The target is a putative transcriptional regulator of the AsnC family.

Target sequence: MGFELDDIDRGILHRLQDDARHTTAADIAGEVGVTANTVRNRIRRLEEAGVIAGYVPLIDYERTEKSMHMVVQCTVPIHERGEAAATALEIDGVVGVRELMTGDRNLRIDLVAADTDEITAIVSRLQRAGIDVGEEELLKAEYRQPFDHFGADTVEE

Starting binder: HNYSRKAMRLLGLAALLLLKMRDGARKTQAAGNLRAAQEFRDLFDEFQQVVDDNKASFGADPDRFYRQYQALKQRVRDINARIQ

In silico complex, binder last:
């Protein structure tokens, strides 16, 4: 049975999706009509349940010295995807891996590098690990927004 | 010397295409398809020159470089389609 969210939980998630780093429990508490201690306990519960999987900064790598950011479509045997993903993440320059349910091109691997020699080194290490590196994807942009539901816009009249 | 964001992304794509050309030459040579192996080596040499020219200008014309990249990539696809 999945974790059941109430309106307080949804308000917390909405605000944290907007700015987890600078939003305090007191800020959220004032908006959802509970105490800051209640908000902290709810956040802990959401984390323990795995609803909040973690907190990471969003990095624009093209503004760093690792300015070559590309996504490659890769293939491994279907039953080896999880192990291959773990192996790929151990390679310097691999910053993300997504497993896909397809039989072919079933991994998406995000690479960051400072120059073409680093790209070559990363791809060679992937190949030695048994990961078939296929087509590349040129990222233009990525956009995100909080899930907008019964949060702040449903609690005030 | 600083490349534009677009020029840097294109250099990454170019590195991968050069690897594919080299790998294609190696695999077709080992398979005894010497015509295809030479085609891949010729493409590698041609595209390496395009990449070197782009680096010498620090990616000043990324749109032209991208068109050159796409043309070479299509020629790789054409070779692969013939040897399937």
């Amino acid at each position: 049975m999945g974790f059941e969210l109430d309106d307080i939980d949804r308000g917390i998630l909405h605000r944290l999706q907007d700015d987890a780093r600078h939003t305090t429990a007191a800020d959220i508490a004032g908006e959802v009509g509970v105490t800051a201690n209640t908000v902290r306990n709810r956040i802990r519960r959401l984390e323990e349940a795995g609803v909040i999987a973690g907190y990471v900064p969003l990095i624009d790598y093209e503004r760093t010295e690792k300015s070559m950011h590309m996504v490659v479509q890769c293939t491994v045997p279907i039953h080896e995807r999880g192990e291959a993903a773990a192996t790929a993440l151990e390679i310097d320059g691999v910053v993300g891996v997504r497993e896909l349910m397809t039989g072919d091109r079933n991994l998406r691997i995000d690479l960051v590098a400072a120059d073409t020699d680093e790209i070559t080194a990363i791809v060679s290490r992937l190949q030695r690990a048994g990961i078939d590196v296929g087509e590349e994807e040129l990222l233009k942009a990525e956009y995100r927004q909080p899930f907008d539901h019964f949060g702040a816009d449903t609690v005030e009249e | 010397h600083n490349y534009s964001r677009k020029a840097m992304r294109l250099l990454g794509l170019a590195a991968l295409l050069l690897l594919k050309m080299r790998d294609g030459a190696r695999k077709t040579q080992a398979a005894g398809n010497l015509r295809a192996a030479q085609e891949f080596r010729d493409l590698f040499d041609e595209f390496q020159q395009v990449v070197d020219d782009n680096k010498a200008s620090f990616g000043a014309d990324p749109d032209r470089f991208y068109r050159q990249y796409q043309a070479l990539k299509q020629r790789v696809r054409d070779i692969n389609a013939r040897i399937q």

All structures and outcomes here are computed predictions, not laboratory measurements.

How does the starting binder respond to mutating methionine 8 to lysine and aspartate 78 to glutamate? Predicted affinity holds about steady, so the start remains the incumbent, the design to beat. Position 8 trades packing against target Met68 for a hydrogen bond to target Ser67, while position 78 makes no lasting contact either way.

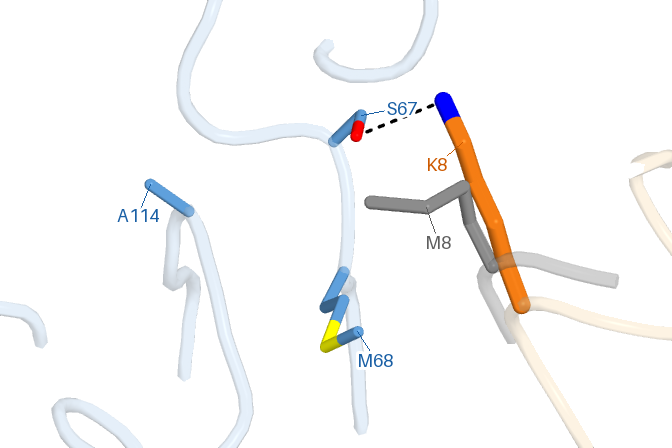
Methionine 8 (gray) to lysine (orange), with target Ser67, Met68 and Ala114 (blue). Dashes in these pictures mark polar contacts in a single prediction; only those that persist from model to model count as bonds in the text.

What comes of changing arginine 9 to lysine and alanine 15 to leucine? The pair underperforms in silico. In the incumbent, Arg9 forms a salt bridge with target Glu62, and Ala15 rests against target Thr116 and Ile119. The variant cannot be placed reliably, leaving the cause open.

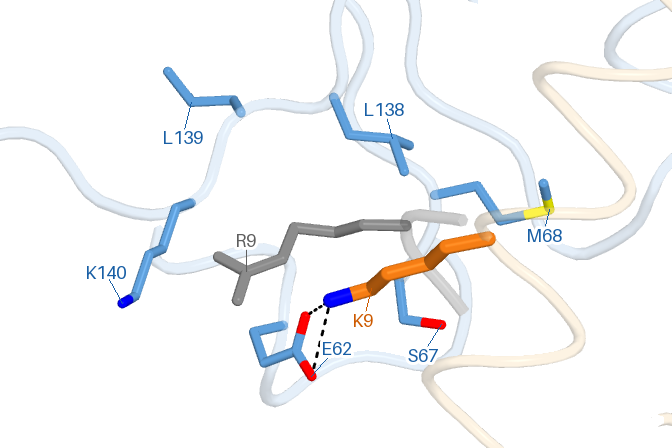
Arginine 9 to lysine, with target Glu62 and Leu139.

What about arginine 5 to lysine with arginine 9 to glutamate? Predicted affinity falls. Both binder arginines pair with target Glu62, and Arg5 also reaches target Asp60. Disturbing them together may weaken that attraction, but no dependable model of the complex shows it.

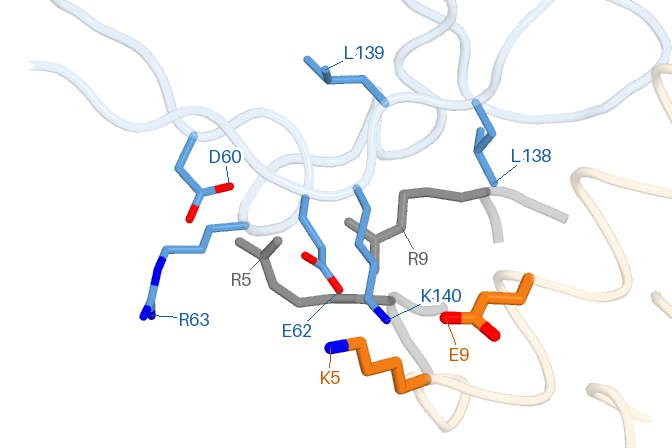
Arginine 5 to lysine and arginine 9 to glutamate, with target Asp60 and Glu62.

How do methionine 8 to valine and arginine 9 to valine fare? They are predicted to diminish binding. Valine is short and a poor helix former, so it may not replace the contacts with target Met68 and Glu62, though the variant's placement is uncertain.

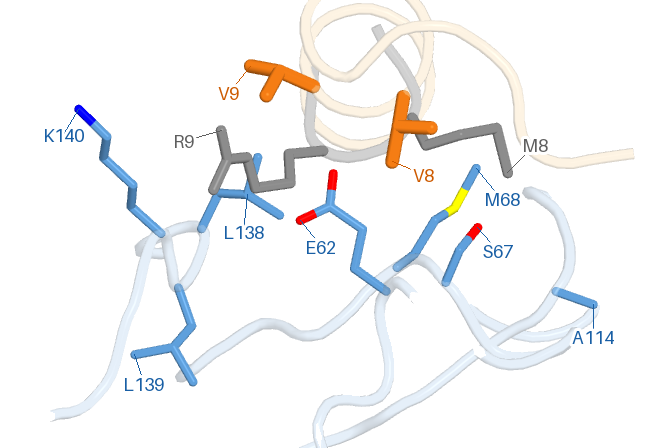
Methionine 8 and arginine 9 to valine, with target Glu62 and Met68.

What happens with lysine 55 to arginine and lysine 73 to arginine? This trial underperforms in silico, and the start is retained. Binder Lys55 only grazes target Thr116, whereas binder Lys73 forms salt bridges with target Glu135 and Glu136. Charge is preserved, and without a reliable complex the decline goes unexplained.

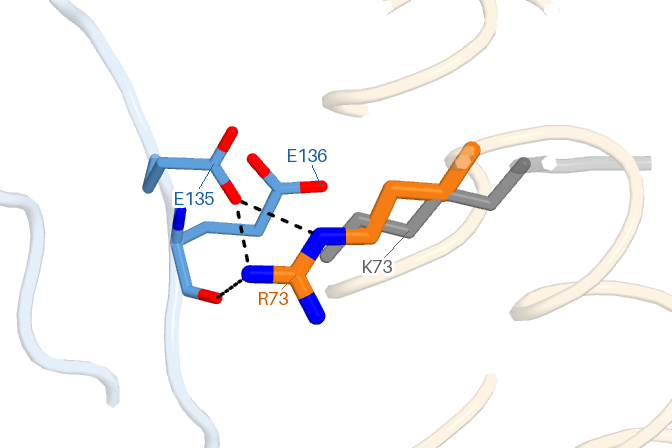
Lysine 73 to arginine, with target Glu135 and Glu136.

What is the effect of leucine 16 to phenylalanine and lysine 20 to arginine? Predicted affinity rises sharply, making this the incumbent. On the binder's first helix, Phe16 keeps leucine's contacts with target Met70, Val123 and Glu136 and adds the hydrophobic Val72, Ile119 and Val133. Binder Arg20 retains the hydrogen bond to target Gly134's backbone and the salt bridge to Glu136, and now lies against Gly134 and Glu135. Binder Lys27 gains a salt bridge to target Asp132, while binder Arg5 loses its bridges. Broader packing plausibly helps, but neither mutation can take sole credit.

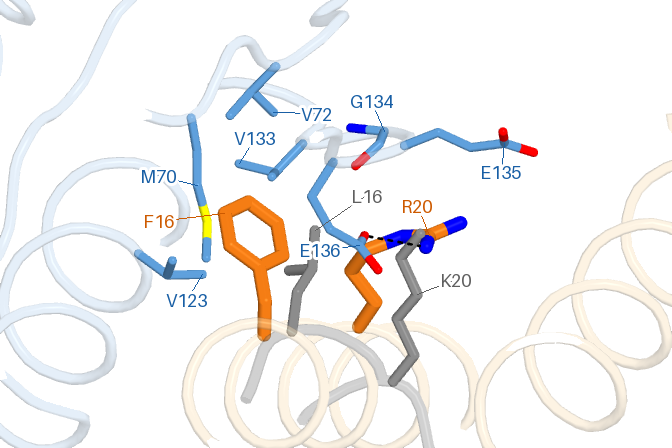
Leucine 16 to phenylalanine and lysine 20 to arginine, with target Met70, Val123, Gly134 and Glu136.

Where do arginine 5 to lysine and leucine 10 to tyrosine lead? The variant outperforms the incumbent in silico and replaces it. Binder Tyr10 lays its ring against target Leu138, where leucine had no steady partner. That may outweigh position 5 losing its hydrogen bonds to target Glu62 and Ser67.

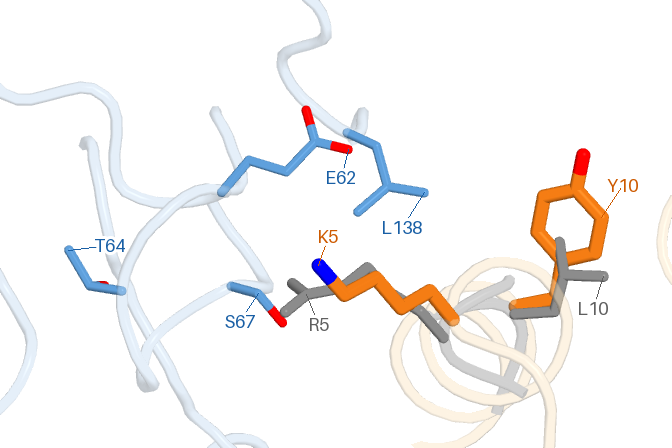
Arginine 5 to lysine and leucine 10 to tyrosine, with target Glu62, Ser67 and Leu138.

What follows from arginine 9 to aspartate and phenylalanine 16 to valine? Together they are predicted to boost binding, and both carry forward. Binder Asp9 keeps target Leu138 but gives up Glu62 and Ser67, and binder Val16 touches only target Met70, Val123 and Glu136. These losses do not explain the gain. The helix may sit better, since binder Lys5 now hydrogen-bonds to target Ser67's backbone and binder Leu13 reaches target Glu136.

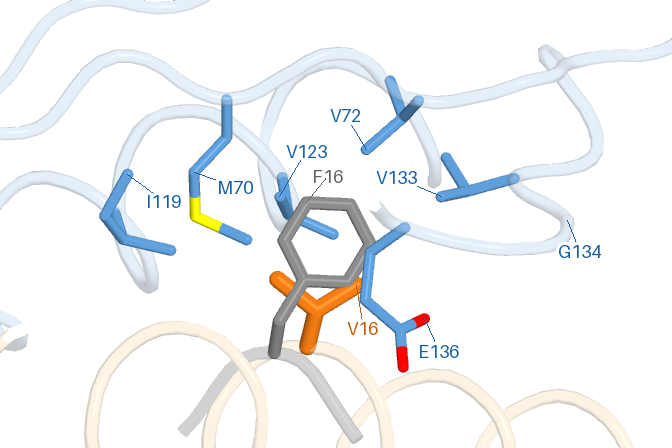
Phenylalanine 16 to valine, with target Met70, Val123 and Glu136.

How does the incumbent take leucine 19 to phenylalanine and lysine 73 to leucine? Predicted affinity falls steeply. On the binder's third helix, Leu73 cannot make lysine's salt bridge or hydrogen bond to target Glu136. Binder Phe19 loses target Thr120, and the whole binder shifts, its Met8 leaving target Met68. Either mutation could be responsible.

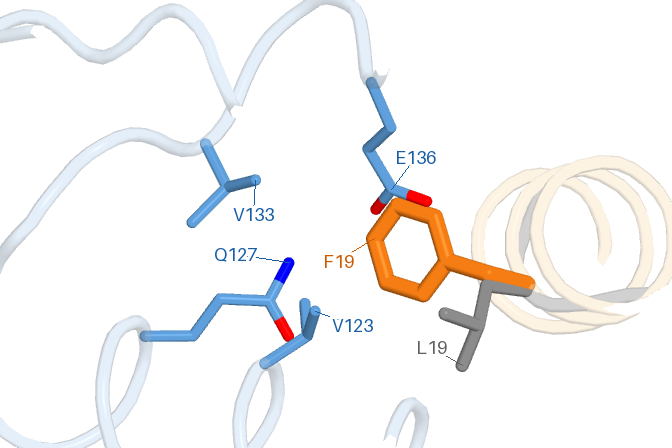
Leucine 19 to phenylalanine, with target Val123 and Gln127 and the old binder overlaid on the new pose.

What do arginine 22 to glutamine and aspartate 23 to glutamate do? Predicted binding barely moves, so the incumbent stays. Position 22 has no stable target contact either way. Binder Glu23 still meets target Gln127 and avoids aspartate's closeness to the like-charged target Asp132, without evident benefit.

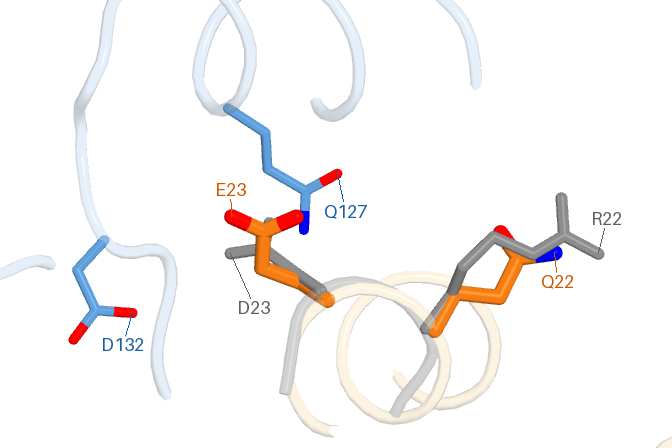
Arginine 22 to glutamine and aspartate 23 to glutamate, with target Gln127 and Asp132.

What results from lysine 5 to glycine and leucine 17 to phenylalanine? They are predicted to diminish binding greatly. Binder Gly5 loses target Glu62 and Ser67 and may loosen the helix, while position 17 still just brushes target Glu136. Binder Tyr69 and Lys73 also lose some contact with target Glu135 and Glu136.

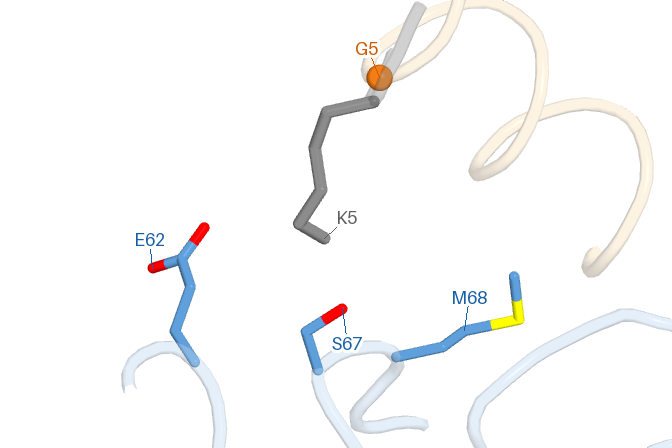
Lysine 5 to glycine, with target Glu62, Ser67 and Met68.

How about leucine 19 to tyrosine with aspartate 23 to leucine? The combination underperforms in silico. Binder Tyr19 swaps target Thr120 for Ser124, and binder Leu23 keeps target Gln127. Binder Val16 loses target Met70, suggesting that the bulkier ring may nudge the helix.

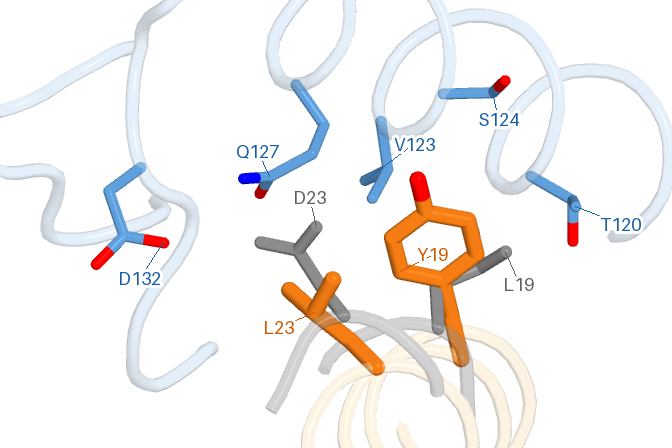
Leucine 19 to tyrosine and aspartate 23 to leucine, with target Thr120, Ser124 and Gln127.

Which way do leucine 19 to valine and lysine 73 to isoleucine move predicted affinity? It falls. Binder Val19 still sits against target Thr120 and Val123, though the backbone hydrogen bond to Gln127 disappears. Binder Ile73 touches target Glu135 but loses the polar bonds to Glu136, a likely cost beside this acidic strand.

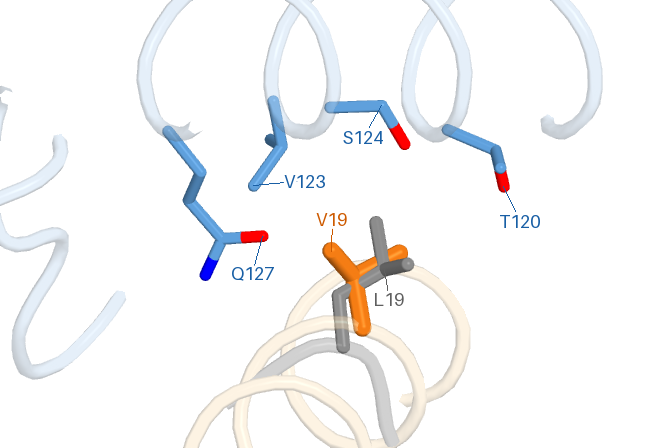
Leucine 19 to valine, with target Thr120, Val123 and Gln127.

What does a trial of lysine 5 to tyrosine and tyrosine 10 to methionine give? The mutations are predicted to diminish binding. Neither new side chain holds on to the target, so position 5 forfeits target Glu62 and Ser67, and position 10 target Leu138. A new contact between binder Met8 and target Asp115 apparently cannot compensate.

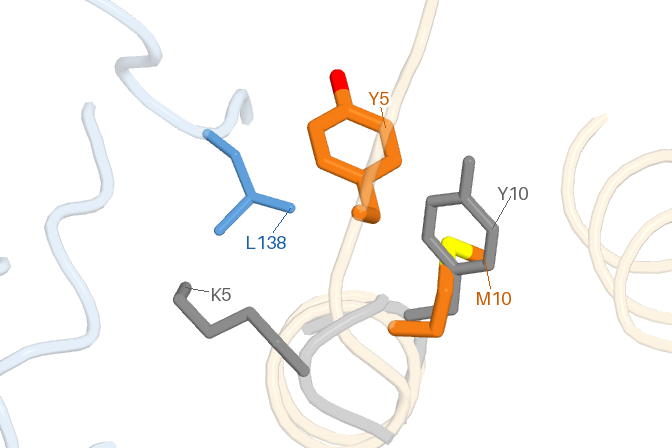
Lysine 5 to tyrosine and tyrosine 10 to methionine, with target Leu138 and the old binder overlaid on the new pose.

How do aspartate 9 to glutamate and leucine 17 to alanine compare with the incumbent? They underperform in silico. The longer binder Glu9 keeps target Leu138 but brings its charge near target Glu62, which may repel it. Position 17 remains marginal, and binder Val16 loses target Met70.

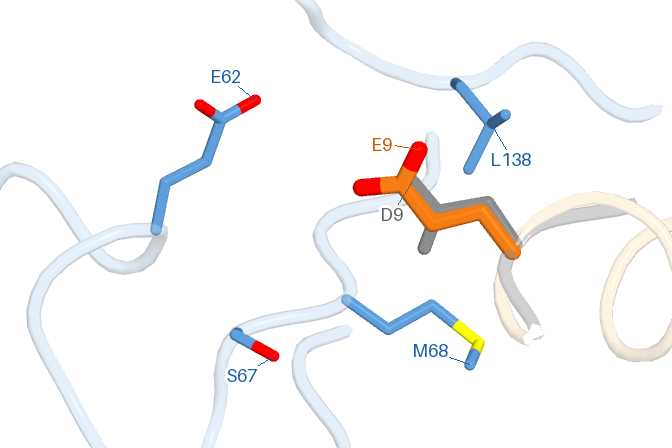
Aspartate 9 to glutamate, with target Glu62 and Leu138.

What happens on mutating tyrosine 10 to methionine and arginine 20 to aspartate? Predicted affinity falls a long way. The binder loses its ring against target Leu138, and an acid replaces the arginine paired with target Glu136. Repulsion is plausible, but the variant's placement is too uncertain to confirm it.

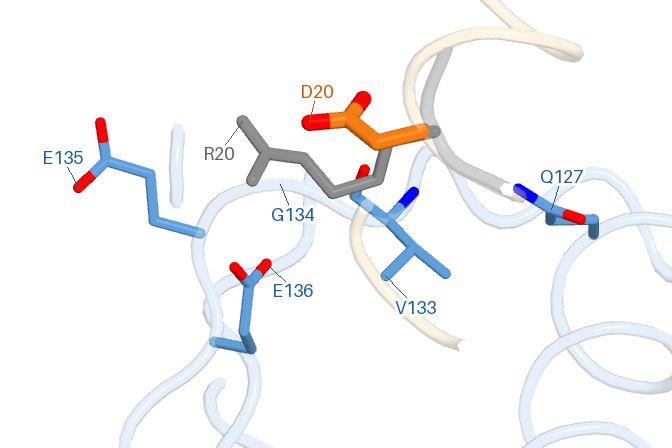
Arginine 20 to aspartate, overlaid on the earlier design's pose, with target Gly134, Glu135 and Glu136.

What comes of aspartate 9 to glycine and lysine 73 to arginine? The variant roughly ties in silico, leaving the incumbent in place. Binder Gly9 only skims target Met68 and Leu138, and binder Arg73 grazes target Glu135 through Glu137 without lysine's salt bridge. The thinner contacts do not explain the tie.

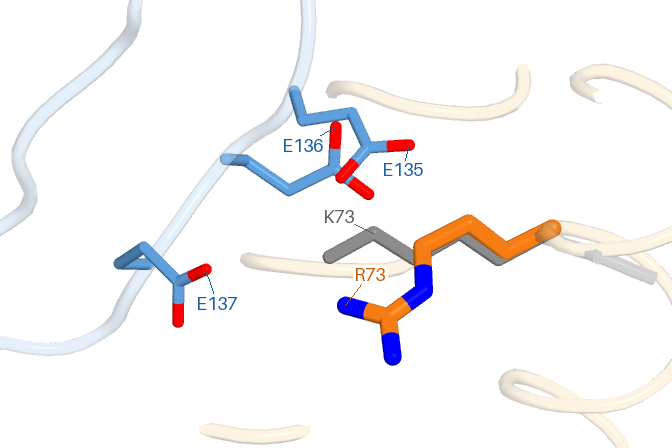
Lysine 73 to arginine, with target Glu135, Glu136 and Glu137.

The best design, which far outperforms the start in silico, differs from it by Lys5, Asp9, Tyr10, Val16 and Arg20: HNYSKKAMDYLGLAAVLLLRMRDGARKTQAAGNLRAAQEFRDLFDEFQQVVDDNKASFGADPDRFYRQYQALKQRVRDINARIQ

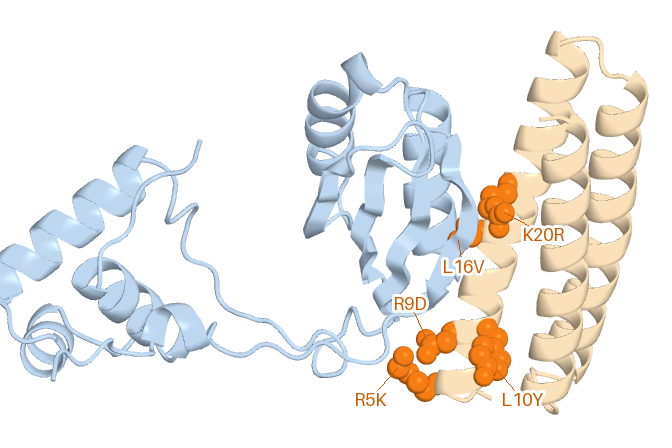
The final complex, with the target pale blue, the binder pale orange and the mutated side chains as orange spheres.

The predictions favor a first helix with a hydrophobic face: binder Met8 on target Met68, Tyr10 and Leu13 on target Leu138, Val16 on target Met70 and Val123, and Leu19 on target Thr120 and Val123. Position 16 accommodates phenylalanine as well as valine. They also favor positive side chains along the target's acidic strand from Asp132 to Glu136, supplied by binder Arg20, Lys27, Lys73 and Arg77, with Tyr69 adding a hydrogen bond. Lysine suits position 5, beside target Glu62 and Ser67, and in that setting position 9 can be short.

The changes they disfavor, each seen only alongside another mutation, include an acid at binder position 20, an aliphatic residue at 73, glycine or tyrosine at 5, glutamate at 9, methionine at 10, and an aromatic ring or valine at 19.